# A helical minibinder against a PadR family regulator

The binder covered two adjoining surfaces of its target, a DNA-binding PadR family transcriptional regulator from Acidobacteriota. One was a helical patch with exposed aromatic side chains, and the other was a loop rich in proline and arginine, with neighbouring strands.

Target sequence: MSDEVKLSHTAAMILQAVNIGYLYGFSVMELTGLPSGTVYPALRRLERDGLIRSQWEKQSLADEELRPPRKYYKLTRTGERAIVVVLKRYPLLAKLTPASEESLSKELPA

Starting binder, 77 residues: DEDEEEAKLYKKYYKKYKKKFKKIFEKELKEYLEEIKKYGGENDPEKIKEAIEAVYDQFFERVNEQTYLEIKKAKSQ

Structure prediction before any mutation:
């Protein structure tokens, strides 16, 4: 339903970044080239609007990795439906490169 | 109008708190990099990259949260 999702191109780009495996705010910044003052508030608004949800990594995992825990984002079911509409409205967003993390592809160079 | 005003307030407070939290961010980054060095991790560039990114994420999340708290206060004045 086109009347259920009214996203700016910027918000649509950020939602698509999460959809294709860029799960951290910093990763979205790297993909999109957008500044932190654009990306982080957009993620907040997408979560407020129910299109994504966030979760902090467990402290035990972060301690094992010798870094602080990170907040990661995932699409909700509503967000998954919104992506269909987003890609119809902004078809070039389908051309963004998926994250090269192991969860998406195992074609990592040696 | 209201979105435009919020965007102006956001830009103002984001810049303020980014500056305010910079020293804490730099201290935390240094501490994590030193901890990685204790375990020989300076020879693991992926570990170093992940730690830097994680500290940046927490910094920007903190700045963003504080910025919205300030906007909320300004709107309730």
């Amino acid at each position: 339903m086109s009347d259920e999702v009214k996203l700016s191109h910027t918000a649509a780009m950020i939602l698509q970044a999460v959809n294709i495996g860029y799960l951290y705010g910093f990763s979205v910044m790297e993909l999109t080239g957008l500044p932190s003052g654009t990306v982080y508030p957009a993620l907040r608004r997408l979560e407020r609007d129910g299109l994504i949800r966030s979760q902090w990594e467990k402290q035990s995992l972060a301690d094992e990795e010798l870094r602080p825990p990170r907040k990661y984002y995932k699409l909700t079911r509503t967000g998954e439906r919104a992506i269909v509409v987003v890609l119809k409205r902004y078809p070039l967003l389908a051309k963004l490169t998926p994250a090269s993390e192991e969860s998406l592809s195992k074609e990592l160079p040696a | 109008d209201e979105d435009e005003e919020e965007a102006k307030l956001y830009k103002k407070y984001y810049k303020k708190y980014k500056k305010k939290f910079k020293k804490i961010f730099e201290k935390e980054l240094k501490e994590y990099l030193e901890e990685i060095k204790k375990y020989g991790g300076e020879n693991d560039p992926e570990k170093i990259k992940e730690a830097i990114e994680a500290v940046y994420d927490q910094f920007f999340e903190r700045v963003n949260e504080q910025t919205y708290l300030e906007i909320k206060k300004a709107k309730s004045q």

The target's helical patch included Phe26, Ser36, Tyr40, Pro41 and Arg44. Its loop ran from Leu66 to Arg70, and its strands supplied Trp56, Lys71 and Tyr73. The binder's second helix lay across these surfaces, while its first helix added contacts with the patch and the loop.

All structures and binding outcomes here were computational estimates, and none was measured. Each step mutated the binder and was compared with the reference, meaning the best design up to that point.

## The helical patch and the adjoining loop

Step 1 changed Glu31 to Asn and Asn64 to Asp, and was predicted to improve binding. Position 31, on the first helix, had no steady target contact in either form. On the second helix, Asp64 gave up the asparagine's hydrogen bond to the backbone of target Tyr40, but rested against Tyr40 and Pro41 and formed a salt bridge with Arg44. This charge pairing probably explained the gain, although the mutations were not separated. Both entered the reference.

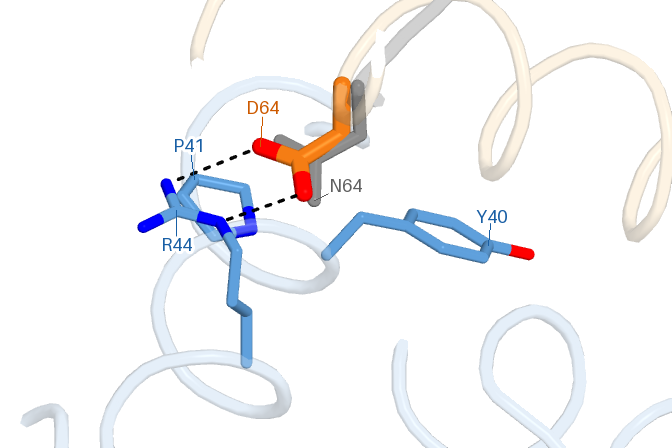
Binder Asn64 to Asp beside target Tyr40, Pro41 and Arg44, with the old side chain gray, the new one orange and target residues blue. Only one of the repeated predictions is pictured each time, with dashes for its possible hydrogen bonds; the text follows the consensus of the predictions, so the two can differ.

In step 2, Ile36 to Phe and Ala54 to Ser were predicted to impair binding, and were dropped. Phe36 met target Leu66 as the isoleucine had. Ala54 had nestled against target Arg67, Pro68 and Arg70; serine hydrogen-bonded to Arg70, while binder Asp57 lost its salt bridge to that arginine. The new hydroxyl may have competed with a more useful partner.

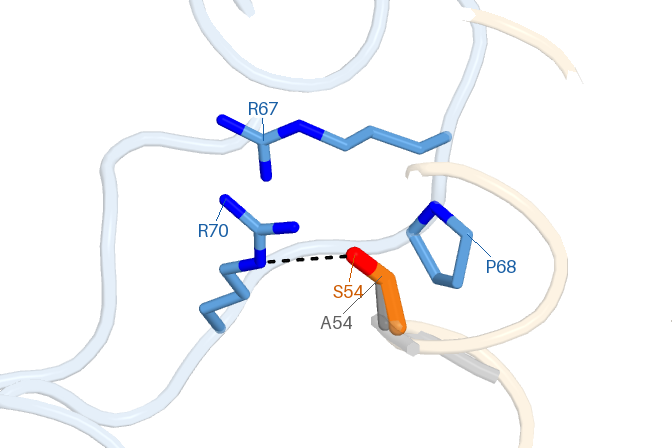
Binder Ala54 to Ser, with target Arg67, Pro68 and Arg70.

Step 3, Asp57 to Ala with Glu61 to Gly, was predicted to impair binding greatly and was discarded. Asp57 had hydrogen-bonded to target Tyr40 and the Phe26 backbone and paired with Arg70. Glu61 had paired with target Lys71 and hydrogen-bonded to Tyr73. The small replacements hardly reached the target, plausibly leaving the middle of the interface empty. Glycine also tends to destabilize helices.

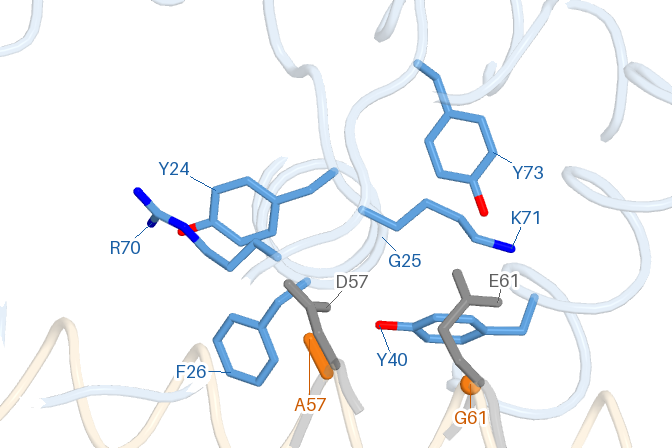
Binder Asp57 to Ala and Glu61 to Gly, with target Phe26, Tyr40, Arg70, Lys71 and Tyr73.

Step 4 combined Ala54 to Leu with Asp57 to Asn; the pair was predicted to impair binding severely and was not kept. Asn57 preserved hydrogen bonds to the helical patch but, being neutral, lost the salt bridge to target Arg70. Leu54 lost target Arg67, and binder Ile36 and Val55 came off the loop. Missing charge and crowding could both have contributed.

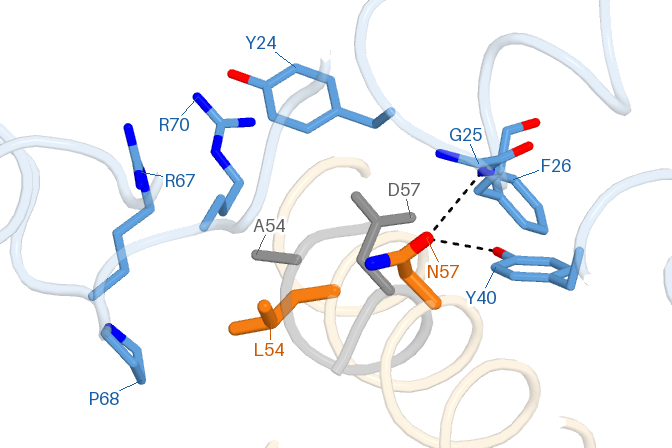
Binder Asp57 to Asn and Ala54 to Leu, with target Phe26, Tyr40, Arg67, Pro68 and Arg70.

## Around target Arg44 and Pro68

Glu35 to Lys and Tyr68 to Val, in step 5, were predicted to leave binding about the same, so the reference stood. Binder position 35 only grazed target Leu66 with either charge. Valine, near the end of the second helix, still touched target Arg44, suggesting that this contact did not require an aromatic ring.

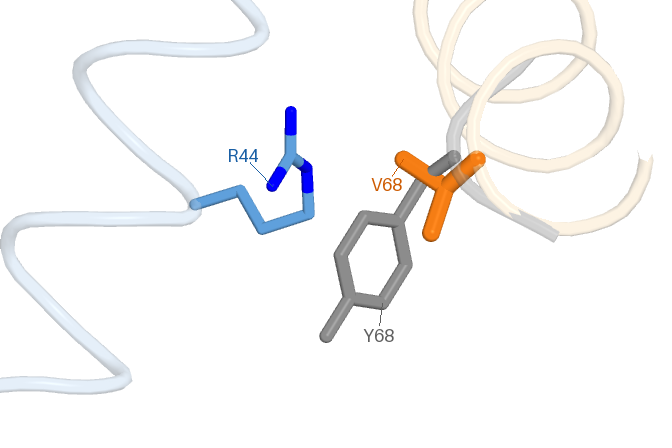
Binder Tyr68 to Val beside target Arg44.

Step 6 changed Val55 to Trp and Gln58 to Ile, with little predicted effect on binding, and neither was retained. Tryptophan lay against target Pro68 as valine had, finding no new partner. Ile58 kept Pro68 but lost the glutamine's contact with target Trp56 and its hydrogen bond to the Pro69 backbone. Those interactions were apparently dispensable or compensated.

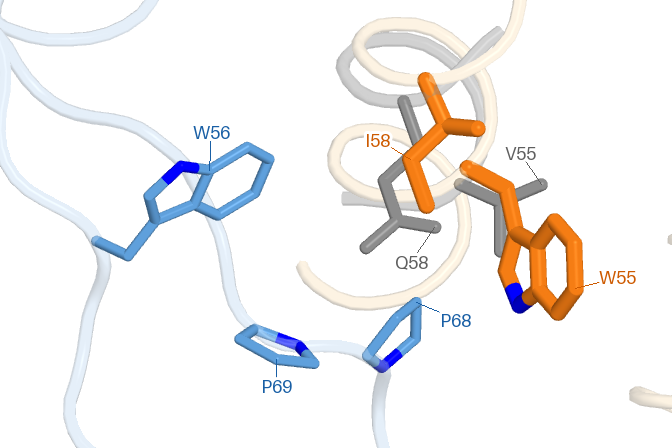
Binder Gln58 to Ile and Val55 to Trp, with target Trp56, Pro68 and Pro69.

Step 7 introduced Glu50 to Thr and Ala54 to Arg, which were predicted to impair binding and were set aside. Thr50 removed a like-charge approach to target Glu65 but also a salt bridge with Lys106. Arg54 gained salt bridges with target Glu57 and Glu107, yet sat close to the positive Arg67 and Arg70. Binder Ile36, Lys47 and Gln58 lost contacts in or beside the loop, so bulk and repulsion may have outweighed the new pairings.

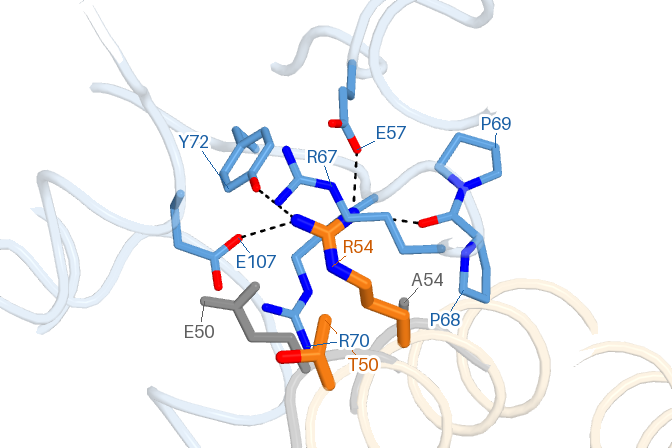
Binder Ala54 to Arg and Glu50 to Thr, with target Glu57, Arg67, Pro68, Arg70 and Glu107.

With Gln58 to Arg and Tyr68 to His in step 8, predicted binding was essentially unchanged, and the reference stayed. Arg58, like isoleucine before it, kept target Pro68 while losing Trp56 and the backbone hydrogen bond. His68 remained against target Arg44 and added a hydrogen bond to it. These changes were either small or mutually offsetting.

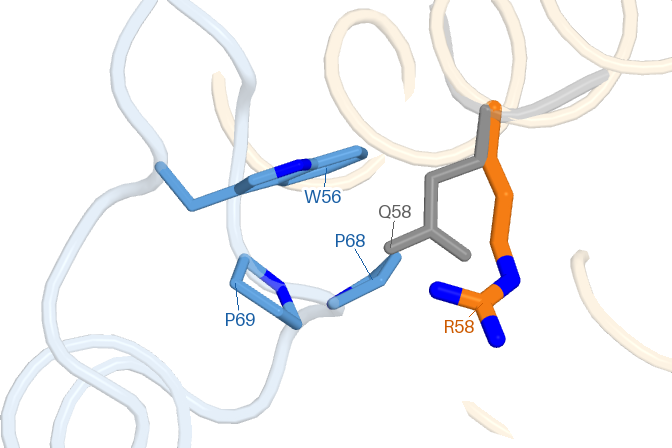
Binder Gln58 to Arg beside target Trp56, Pro68 and Pro69.

## The strands and the loop beside them

Step 9, Ala51 to Asn with Glu61 to Tyr, was predicted to impair binding and went no further. Where alanine had only brushed the loop, Asn51 met target Arg67 and hydrogen-bonded to the Glu65 backbone. Tyr61 still touched target Lys71 but lost the salt bridge, along with the contacts to Tyr40 and Tyr73. The ring may have fitted poorly there, though Asn51 could also have disturbed the loop.

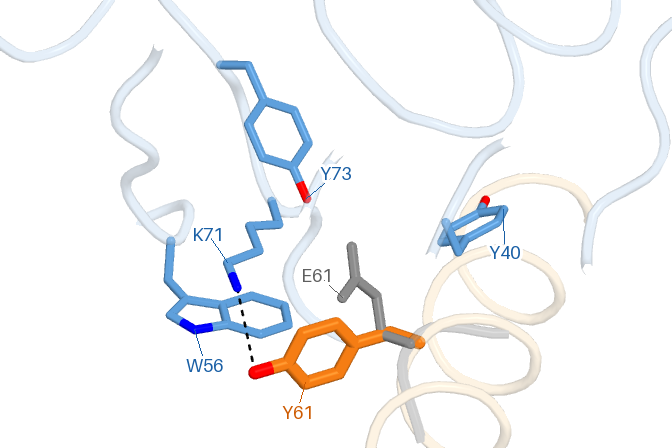
Binder Glu61 to Tyr among target Tyr40, Trp56, Lys71 and Tyr73.

In step 10, Lys18 to Trp and Glu61 to Asp made no appreciable difference to predicted binding and were not adopted. Position 18, on the first helix, only skimmed target Ser36 in both forms. The shorter Asp61 retained the contact with target Tyr40 and the salt bridge with Lys71, but no longer reached Tyr73, whose hydrogen bond therefore seemed to matter little.

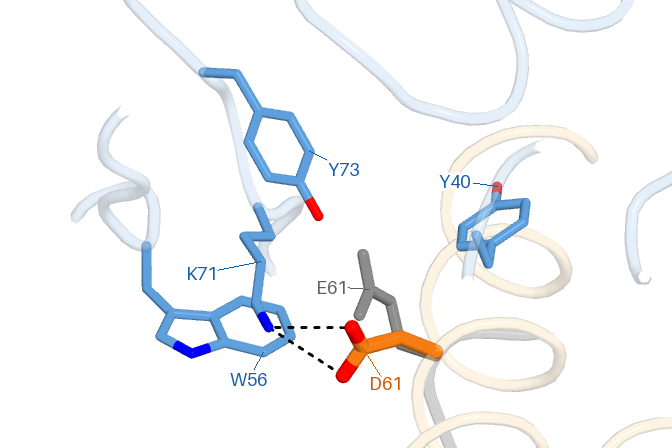
Binder Glu61 to Asp among target Tyr40, Trp56, Lys71 and Tyr73.

Step 11 paired Tyr32 to Ile with Ala54 to Phe. It was predicted to impair binding, leaving the reference in place. Tyr32 had lain along target Leu66, Arg67 and Pro68, a stretch that isoleucine scarcely reached. Phe54 lost target Arg67, and binder Val55 and Gln58 lost Pro68. Shrinking one side chain and enlarging the other may each have loosened the fit around the loop.

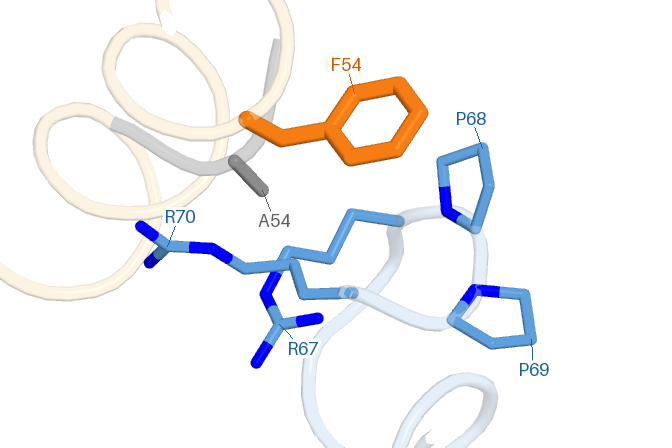
Binder Ala54 to Phe, with target Arg67, Pro68, Pro69 and Arg70.

## Across the target from Arg44 to Arg70

Step 12 changed Glu50 to Gly and returned Asp64 to Asn; this was predicted to impair binding and was rejected. Asn64 still touched target Tyr40 and Pro41 but lost the Arg44 salt bridge, consistent with the interpretation of step 1. However, Gly50 lost the salt bridge to target Lys106 and may have softened the helix, so the cause could have been shared.

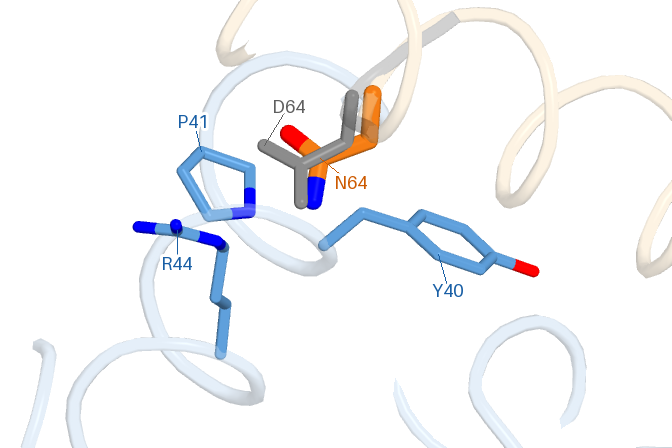
Binder Asp64 to Asn beside target Tyr40, Pro41 and Arg44.

Tyr14 to Ser and Glu53 to Val, in step 13, were predicted to impair binding and were left behind. Tyr14 had covered target Ser36 and Gly37 and hydrogen-bonded to Ser36, whereas serine made no lasting contact. Val53 stayed on target Phe26 and avoided the like charge of Glu30, but surrendered the Arg70 salt bridge. Any relief from repulsion seemed too small to repay these losses.

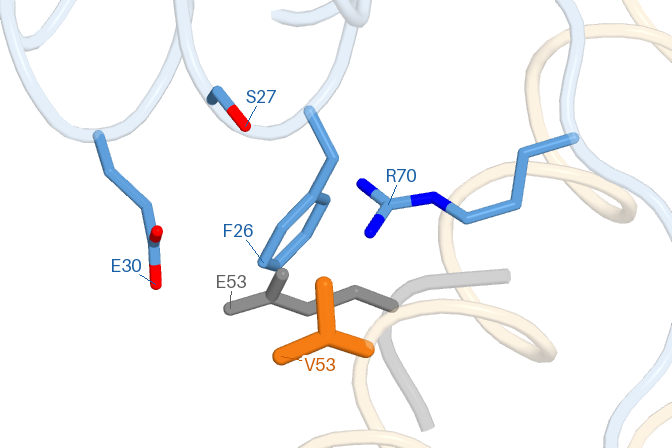
Binder Glu53 to Val, with target Phe26, Ser27, Glu30 and Arg70.

Step 14 brought Tyr14 to Lys and Ala54 to Leu, which were predicted to impair binding greatly and were dropped. Lys14 touched target Gly37 but lost Ser36. Leu54 kept the alanine's loop partners, yet binder Ile36, Lys47 and Val55 lost target Leu66, Glu65 and Pro68, respectively. The resemblance to step 4 suggested that leucine wedged the loop away.

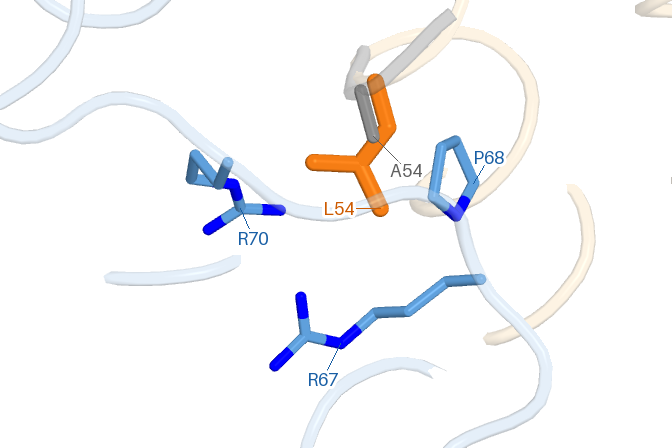
Binder Ala54 to Leu, with target Arg67, Pro68 and Arg70.

In step 15, Ala54 to Met with Glu61 to Asp was predicted to impair binding severely, and the reference held. Asp61 kept target Tyr40 and Lys71, as in the neutral step 10, making methionine the likelier cause. Met54 lost target Arg67, and binder Ile36 and Val55 again left the loop. Even a flexible chain appeared too large here.

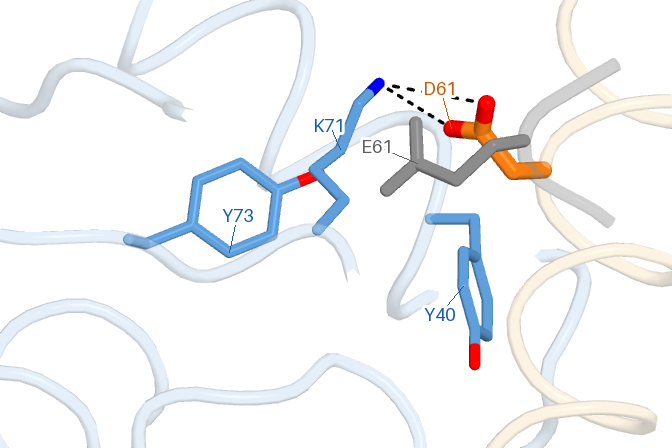
Binder Glu61 to Asp beside target Tyr40, Lys71 and Tyr73.

Step 16 changed Glu61 to Ile and Tyr68 to Asp, and was predicted to improve binding; both mutations were kept. Ile61 lost the polar bonds to target Lys71 and Tyr73 but fitted against Tyr40, Trp56 and Lys71, whose rings and long carbon chain suit a nonpolar neighbour. Asp68 joined binder Asp64 in forming a salt bridge with target Arg44. Better packing, added charge pairing or both could have produced the gain.

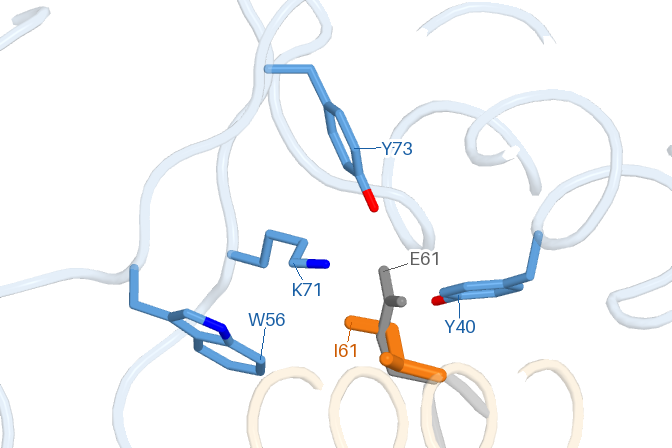
Binder Glu61 to Ile among target Tyr40, Trp56, Lys71 and Tyr73.

## The whole interface

The best design came from step 16 and carried Glu31 to Asn, Glu61 to Ile, Asn64 to Asp and Tyr68 to Asp. It was predicted to bind far better than the starting design, and its interface was modelled with confidence.

Final binder: DEDEEEAKLYKKYYKKYKKKFKKIFEKELKNYLEEIKKYGGENDPEKIKEAIEAVYDQFFIRVDEQTDLEIKKAKSQ

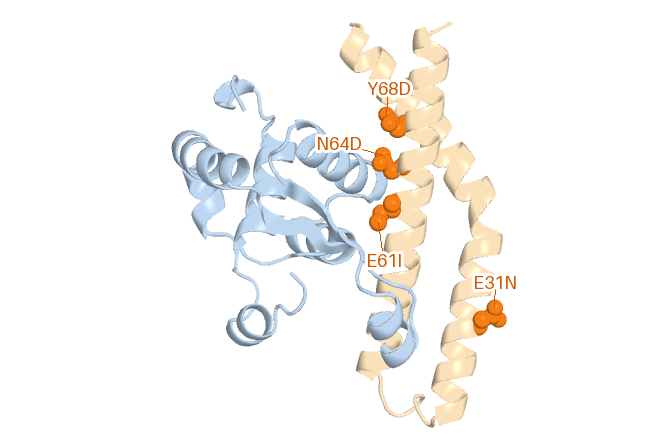
The final complex, with the target pale blue, the binder pale orange and side chains that differ from the start as orange spheres.

The predictions favored aspartates at binder positions 64 and 68, facing target Arg44. Alongside Asp68, they favored isoleucine at 61, against target Tyr40, Trp56 and Lys71. An acid was also workable at 61, whereas designs with glycine or tyrosine there fared worse.

They also favored keeping binder Asp57 and Glu53 as acids near target Arg70, Tyr14 on the helical patch and Tyr32 along the loop, although each was changed only alongside another residue. Binder Tyr10, Tyr56 and Phe60 supplied aromatic contacts that went untested, while positions 18, 35, 55 and 58 tolerated the replacements tried.

The clearest thing to avoid was enlarging binder Ala54: every design with serine, leucine, methionine, phenylalanine or arginine there was predicted to bind less well. Overall, the predictions favored a small side chain under the target's loop, nonpolar packing beside its aromatic rings, and acids facing Arg44 and Arg70.